User: The target is an HPt domain-containing protein from Arthrobacter.

Target sequence: MTVTMLPLVCTATLHSLEESLDGEQALCRSFVCRYVDMWPQRFNRICDAVTTGQKDDAMDAALSLRSSSMMVGAARLGELATDLIRSLEGGCPGAAAKTLPALQLCGNQTAYHLKTSYVNAA

Starting minibinder: DEDEDDDDDDRRRKLRIIKKFLKQFKKEYYERSGFDPDIKERLRRVIKDILEFFLPDDEADKVLKLILN

Structure prediction before any mutation:
């Protein structure tokens, strides 16, 4: 499953998030900043659960990542989380592990983009 | 003005967003999980994980109890 057609960040989603926070851009940036700050720890948790065969923990972490990614408009990372979820549901742990390099790269790119282009772009 | 009333208002608005997503998330989680006798406890843990993306750990625990209990 390829996700290269999706943007790293869906700006329409970020705009909708701002509206849901009553147009409070600073609050929205704080919300997104927390997501960005949590990414490294959450990837490490996913990676550990996948590589040690902890399927339920890996599934829960992946579902959490996908939902959180949808909230902030991280469309590509969210789709990669969906691919990981499908790999875990298929019962092929080796397949799940093969998704991790792309997940890491996309998550790092997404976090950097959100930090520089949205959170810090006042 | 550094009082906690501003922080509480910010937290409540953030929770409004999170609760909106959690309503849809719960529906999809039940549809995805199939038969699982522990599904409610697993859902509780995943919702805590989602909350922790946006709230400190101790705050996430308090909010989780408020939302699910």
């Amino acid at each position: 499953m390829t996700v290269t057609m999706l943007p790293l960040v869906c700006t329409a989603t970020l705009h909708s998030l701002e509206e849901s926070l009553d147009g409070e851009q600073a609050l929205c940036r704080s919300f997104v900043c927390r997501y960005v700050d949590m990414w490294p720890q959450r990837f490490n948790r996913i990676c550990d659960a996948v590589t040690t065969g902890q399927k339920d923990d890996a599934m829960d972490a992946a579902l959490s990542l996908r939902s959180s990614s949808m909230m902030v408009g991280a469309a590509r990372l969210g789709e990669l989380a969906t691919d990981l979820i499908r790999s875990l549901e298929g019962g092929c742990p080796g397949a799940a592990a093969k998704t991790l390099p792309a997940l890491q790269l996309c998550g790092n790119q997404t976090a950097y983009h959100l930090k520089t282009s949205y959170v810090n772009a006042a | 003005d550094e009082d906690e009333d501003d922080d509480d208002d910010d937290r409540r608005r953030k929770l409004r967003i999170i609760k909106k997503f959690l309503k849809q998330f719960k529906k999809e989680y039940y549809e995805r999980s199939g038969f699982d006798p522990d599904i409610k406890e697993r859902l509780r843990r995943v919702i805590k994980d989602i909350l922790e993306f946006f709230l400190p750990d101790d705050e996430a625990d308090k909010v989780l109890k408020l939302i699910l209990n």

Reply: All structures and binding outcomes here are computed, not measured.

User: Should lysine 14 to phenylalanine, with arginine 32 to isoleucine and isoleucine 67 to valine, be considered a gain-of-binding variant?

Reply: Yes, it is predicted to gain binding and becomes the reference, the design that further substitutions build on. Phe14 still touches target Phe31 but gives up Leu27 and Ser30. Ile32 keeps target Leu63, shedding both a salt bridge to Glu89 and a likely repulsion from Arg66. Position 67 makes no lasting contact either way. This trial alone cannot apportion the credit.

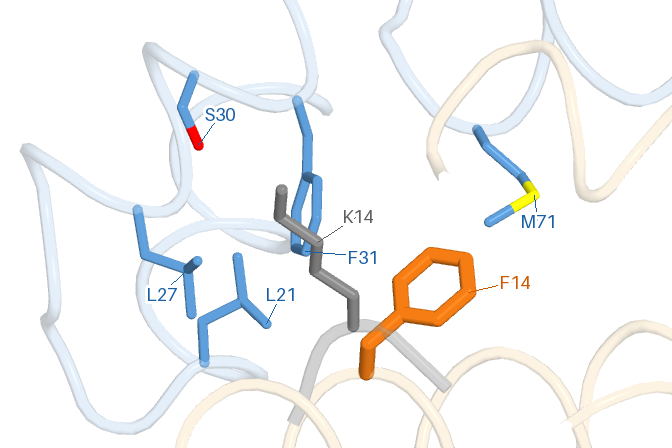
Lysine 14 to phenylalanine near target Leu27, Ser30 and Phe31, with the old side chain gray, the new one orange and target residues blue. These views use one predicted model apiece and draw its polar contacts as dashes; the text follows the consensus of the predictions, so the two can differ.

User: True or false: phenylalanine 53 to leucine weakens binding.

Reply: True, predicted binding is much weaker. The ring, on the binder's second helix, lies against target Tyr35, Met38, Arg42, Leu65 and Ser68. Leucine packs against only Met38, probably leaving this pocket underfilled.

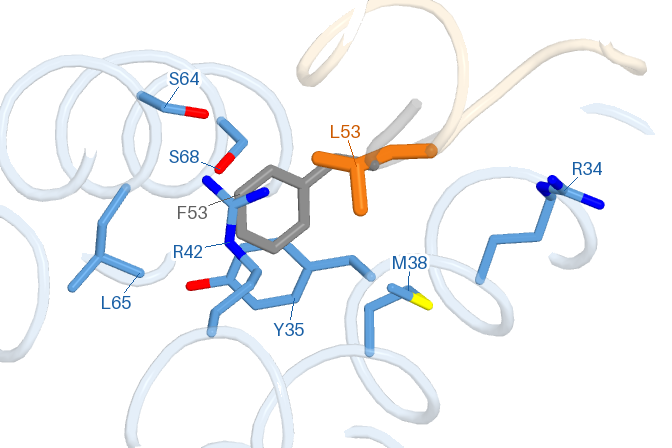
Phenylalanine 53 to leucine, with target Tyr35, Met38 and Arg42.

User: Does the arginine 13 to tyrosine variant bind less or more avidly than the reference?

Reply: Less avidly, by prediction. Arg13, on the first helix, forms salt bridges with target Asp22 and Glu24. Tyrosine touches target Leu21 and Leu27, which apparently cannot make up for the lost charge pairing.

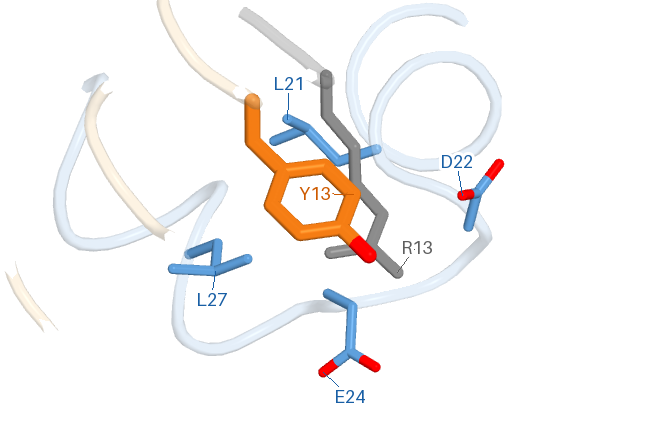
Arginine 13 to tyrosine, with target Leu21, Asp22, Glu24 and Leu27.

User: Is arginine 42 to serine favourable for binding?

Reply: No, it is modelled as unfavourable. The binder's Arg42 pairs with target Asp56 and Asp60, whereas the short, neutral serine only grazes Asp60. Losing both salt bridges is the likely cost.

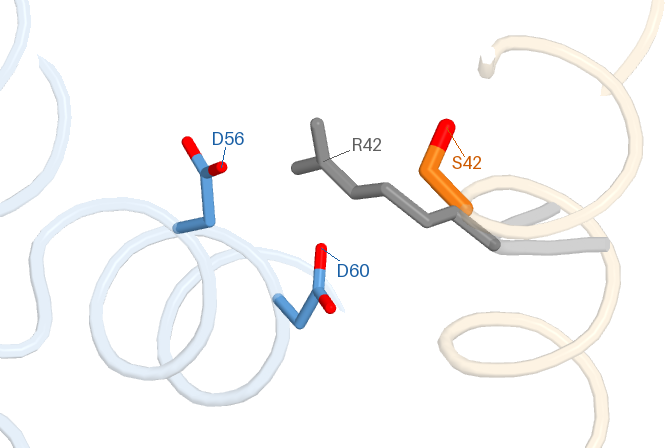
Arginine 42 to serine, with target Asp56 and Asp60.

User: Do arginine 13 to lysine, phenylalanine 53 to leucine and phenylalanine 54 to leucine together give a gain in binding?

Reply: No, the predicted loss is large. In the reference, Arg13 and Phe53 hold their sites while Phe54 nestles among target Phe31, Tyr35, Ser68, Met71 and Val72. The variant cannot be placed reliably on the target, so its contacts are unknown. Leu53 is already costly alone; the share of the other two is unclear.

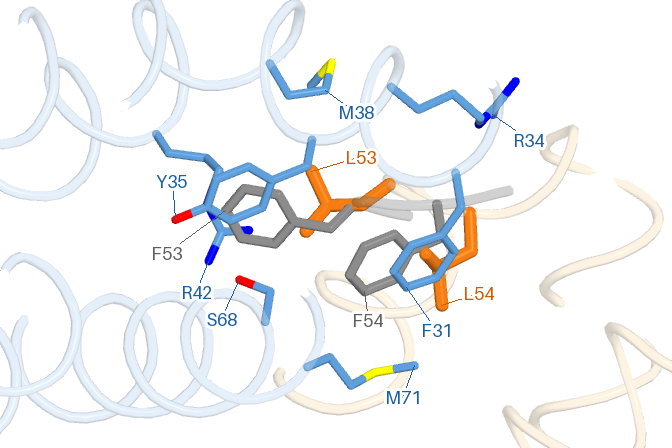
Phenylalanines 53 and 54 to leucine, with target Phe31, Tyr35, Met38 and Met71.

User: True or false: valine 46 to isoleucine makes a weaker binder.

Reply: True, it is expected to be far weaker. Isoleucine keeps valine's contact with target Asp60 and adds Leu63, but hydrogen bonds from binder Tyr29 to target Asp60 and from binder Phe53 to target Tyr35 disappear. The extra bulk may disturb how the helices sit.

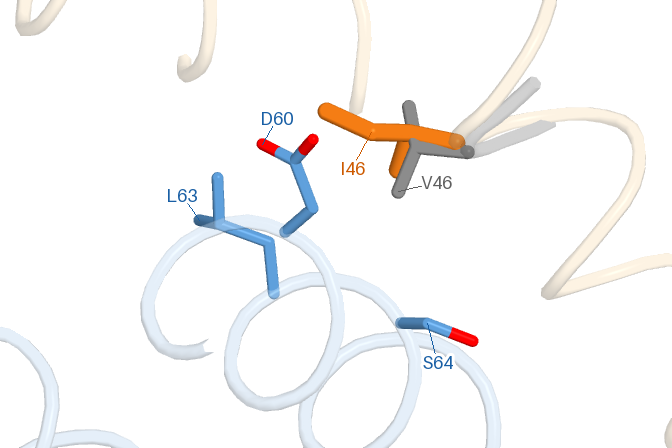
Valine 46 to isoleucine, with target Asp60, Leu63 and Ser64.

User: With phenylalanine 14 to methionine, aspartate 36 to glutamate and arginine 42 to asparagine, is binding less or more avid?

Reply: Less avid, in the prediction. Met14 adds target Leu27 to the Phe31 contact, and loop residue 36 no longer sits near the like charge of target Asp56. Asn42, however, loses the bridges to target Asp56 and Asp60. That echoes the serine result, though the three effects cannot be separated.

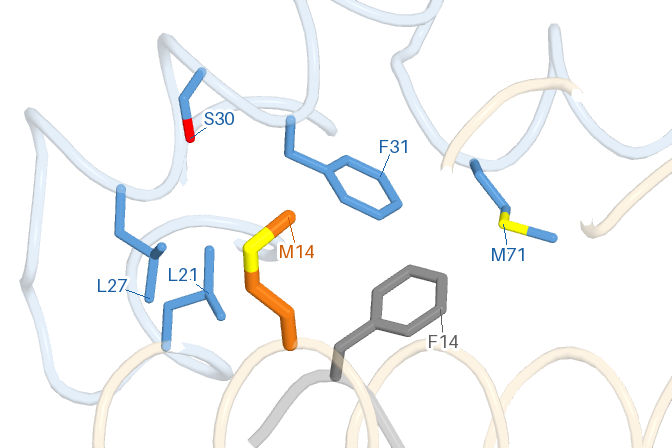
Phenylalanine 14 to methionine, with target Leu27 and Phe31.

User: Is isoleucine 50 to glutamate a favourable substitution?

Reply: No, it is predicted to be highly unfavourable. Ile50 rests against target Ser64 and Ser67, and with glutamate no trustworthy arrangement of the complex emerges. Burying a charge there is a plausible problem.

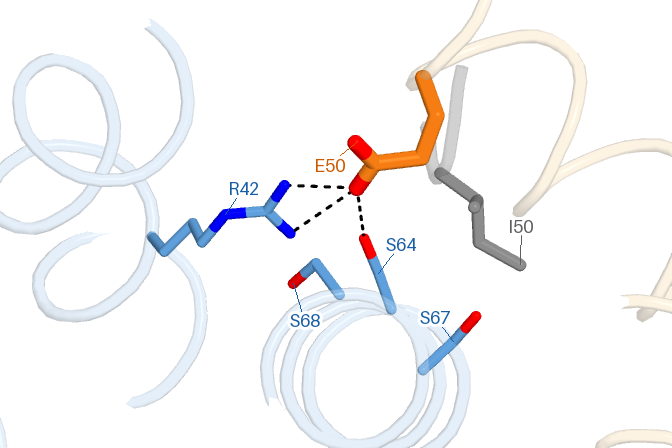
Isoleucine 50 to glutamate, with target Ser64, Ser67 and Ser68.

User: Does leucine 55 to histidine count as a gain of binding?

Reply: No, computed binding falls sharply. Leu55, in a binder loop, makes a backbone hydrogen bond to target Arg34, while histidine has no stable contact. Binder Tyr29 also lets go of target Asp60. These changes do not readily explain so large a loss.

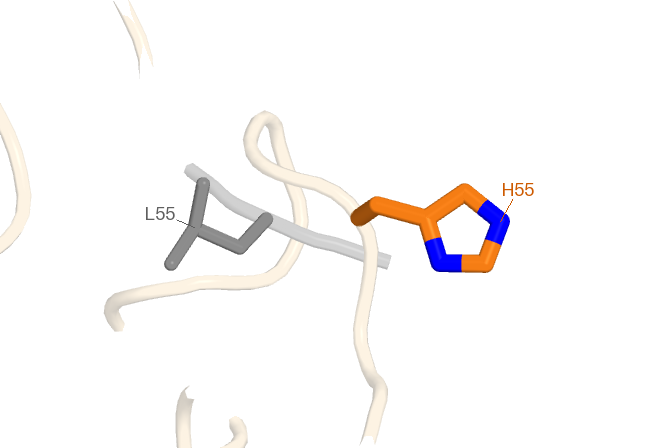
Leucine 55 to histidine, with the old binder laid onto the new pose and no target residue near enough to draw.

User: True or false: aspartate 49 to asparagine weakens binding.

Reply: True, modelled binding is much weaker. The backbone hydrogen bond to target Arg42 survives, but the salt bridge to target Arg45 becomes a hydrogen bond. Since the two side chains are similar in size, the charge probably matters.

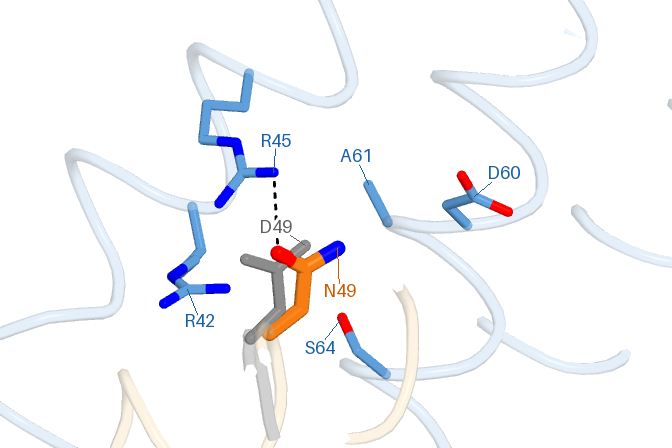
Aspartate 49 to asparagine, with target Arg42 and Arg45.

User: Does combining arginine 13 to lysine, glutamate 52 to tryptophan and phenylalanine 54 to tryptophan make binding less or more avid?

Reply: Far less avid, by prediction. Lys13 retains both salt bridges. Trp52 trades a backbone hydrogen bond to target Arg34 for contact with Gln41. Trp54 keeps target Phe31 and Met71 and adds Arg34, but loses Tyr35, Ser68 and Val72. Binder Phe53 also parts from target Tyr35. The larger rings may fit poorly, though no substitution is isolated.

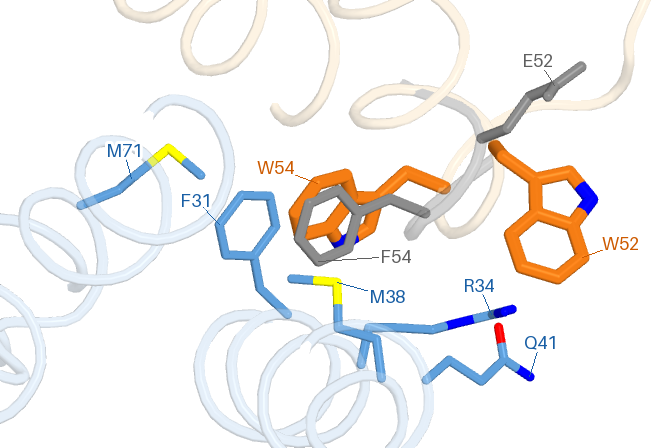
Glutamate 52 and phenylalanine 54 to tryptophan near target Phe31, Arg34 and Gln41, with the old binder laid onto the new pose.

User: Is arginine 16 to tyrosine favourable?

Reply: No, the prediction is unfavourable. Arg16 forms a salt bridge with target Asp22 and a hydrogen bond to the backbone of Ser20. Tyrosine replaces neither, again suggesting that this patch prefers positive charge.

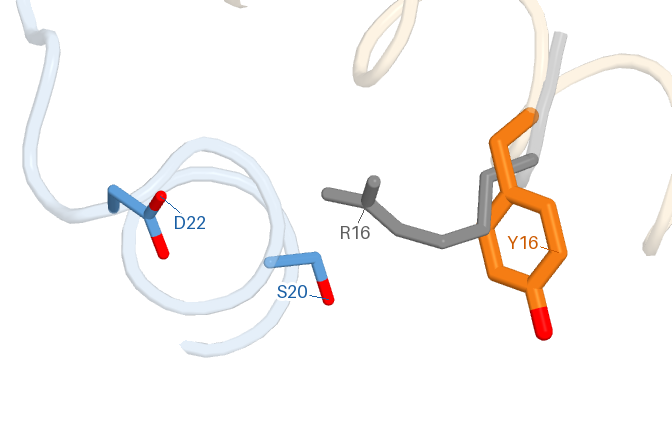
Arginine 16 to tyrosine, with target Ser20 and Asp22.

User: Should phenylalanine 53 to valine be considered a gain of binding?

Reply: No, it is predicted to lose binding, though less than leucine does. Valine still touches target Tyr35, Arg42 and Ser68 but misses Met38 and Leu65. Neither aliphatic side chain seems able to span the pocket as the ring does.

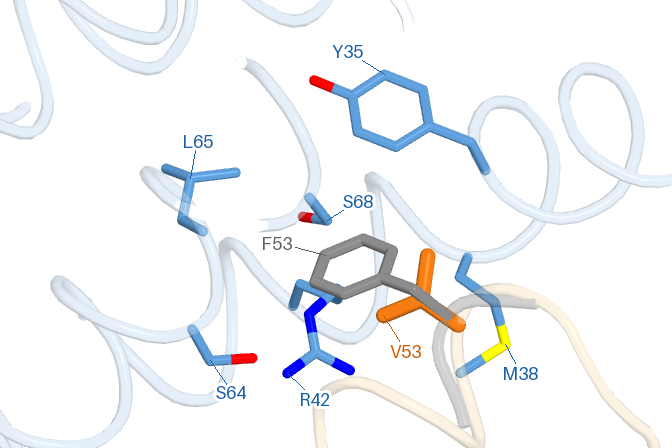
Phenylalanine 53 to valine, with target Tyr35, Met38, Leu65 and Ser68.

User: True or false: isoleucine 50 to tyrosine makes a weaker binder.

Reply: True, it is computed to be far weaker. Isoleucine packs against target Ser64 and Ser67; tyrosine lies against Ser67 and Ser68, with a backbone hydrogen bond to Ser64. The contacts offer no clear cause, but this and the glutamate result suggest a need for a compact, nonpolar residue.

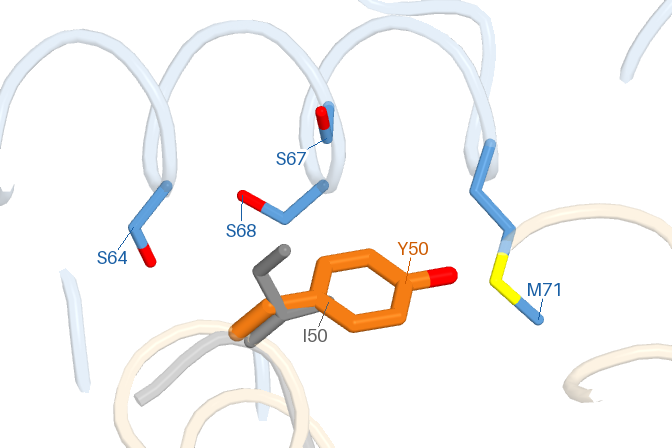
Isoleucine 50 to tyrosine, with target Ser64, Ser67 and Ser68.

User: Does the phenylalanine 14 to lysine variant bind less or more avidly?

Reply: More avidly, by prediction, and it becomes the reference. Phe14 touches target Phe31, whereas the restored lysine has no lasting partner. The binder shifts, its Ile17 gaining target Asp22, Glu24 and Leu27 as its Asp10 and Arg13 lose some packing. The benefit may come from this repositioning. The result also points to Ile32 and Val67, as a pair, as the source of the first trial's gain.

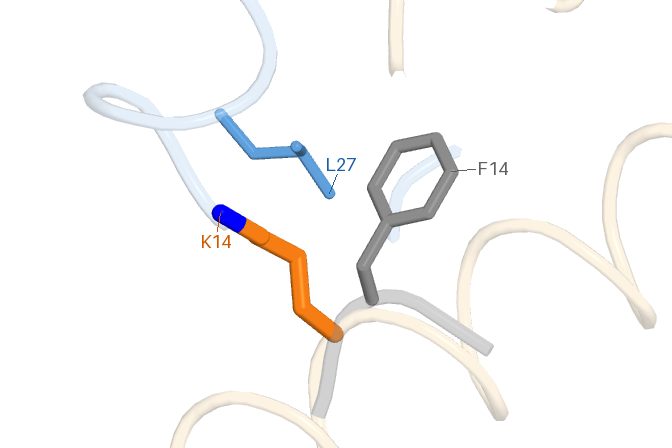
Phenylalanine 14 to lysine near target Leu27, with the old binder laid onto the new pose.

User: Is arginine 45 to glutamate favourable?

Reply: No, it is expected to be unfavourable. In the shifted pose, the binder's Arg45 forms a salt bridge with target Asp60. Glutamate still touches that aspartate, but probably turns attraction into repulsion.

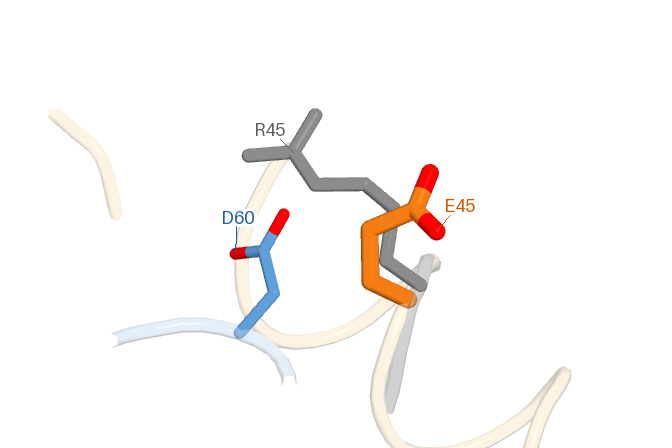
Arginine 45 to glutamate, with target Asp60.

User: Is glutamate 41 to arginine a gain-of-binding variant?

Reply: Yes, it gains predicted binding and becomes the reference. Glu41 has no stable contact, while arginine reaches target Asp60 in a salt bridge. That apparently outweighs a new close approach between the binder's Arg45 and the target's Arg45.

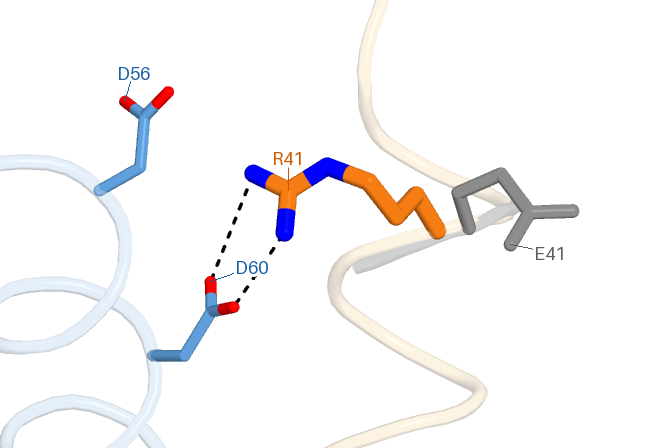
Glutamate 41 to arginine, with target Asp56 and Asp60.

User: Which design is best overall?

Reply: The one carrying arginine 32 to isoleucine, glutamate 41 to arginine and isoleucine 67 to valine. It is predicted to bind far better than the start, with a confidently modelled interface.

Final sequence: DEDEDDDDDDRRRKLRIIKKFLKQFKKEYYEISGFDPDIKRRLRRVIKDILEFFLPDDEADKVLKLVLN

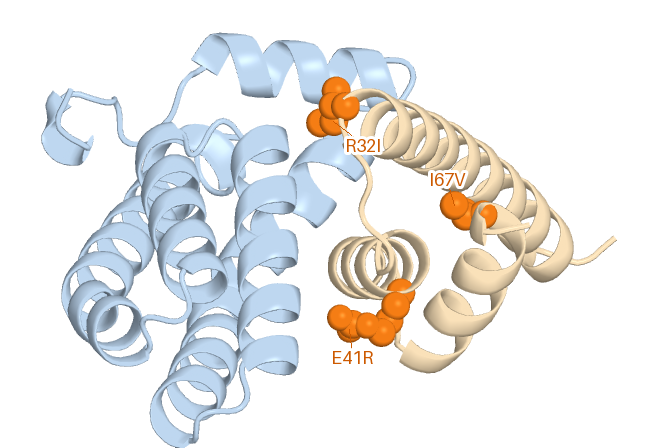
The final complex, with the target pale blue, the binder pale orange and side chains that differ from the start as orange spheres.

User: What does this target want from a binder?

Reply: The predictions favour a nonpolar core flanked by complementary charges. In the final pose, binder Phe53 sits among target Phe31, Tyr35 and Met38, while binder Ile17, Phe21, Phe25, Ile50 and Phe54 cover the surface around target Leu21, Leu27, Phe31 and Met71. Position 53 does best with its aromatic ring, and 46 and 50 with compact branched side chains, valine and isoleucine respectively.

Positive binder residues suit both acidic patches: Arg13 and Lys20 face target Glu24 and Asp22, and Arg41 and Arg45 lie by target Asp60. Trials before the pose shift also favour keeping the binder's Arg16, Arg42, Leu55 and negatively charged Asp49.

The predictions argue against shrinking Phe53, enlarging position 46 or 50, putting an acid at 45 or 50, and neutralising the charges that face the target's acidic patches.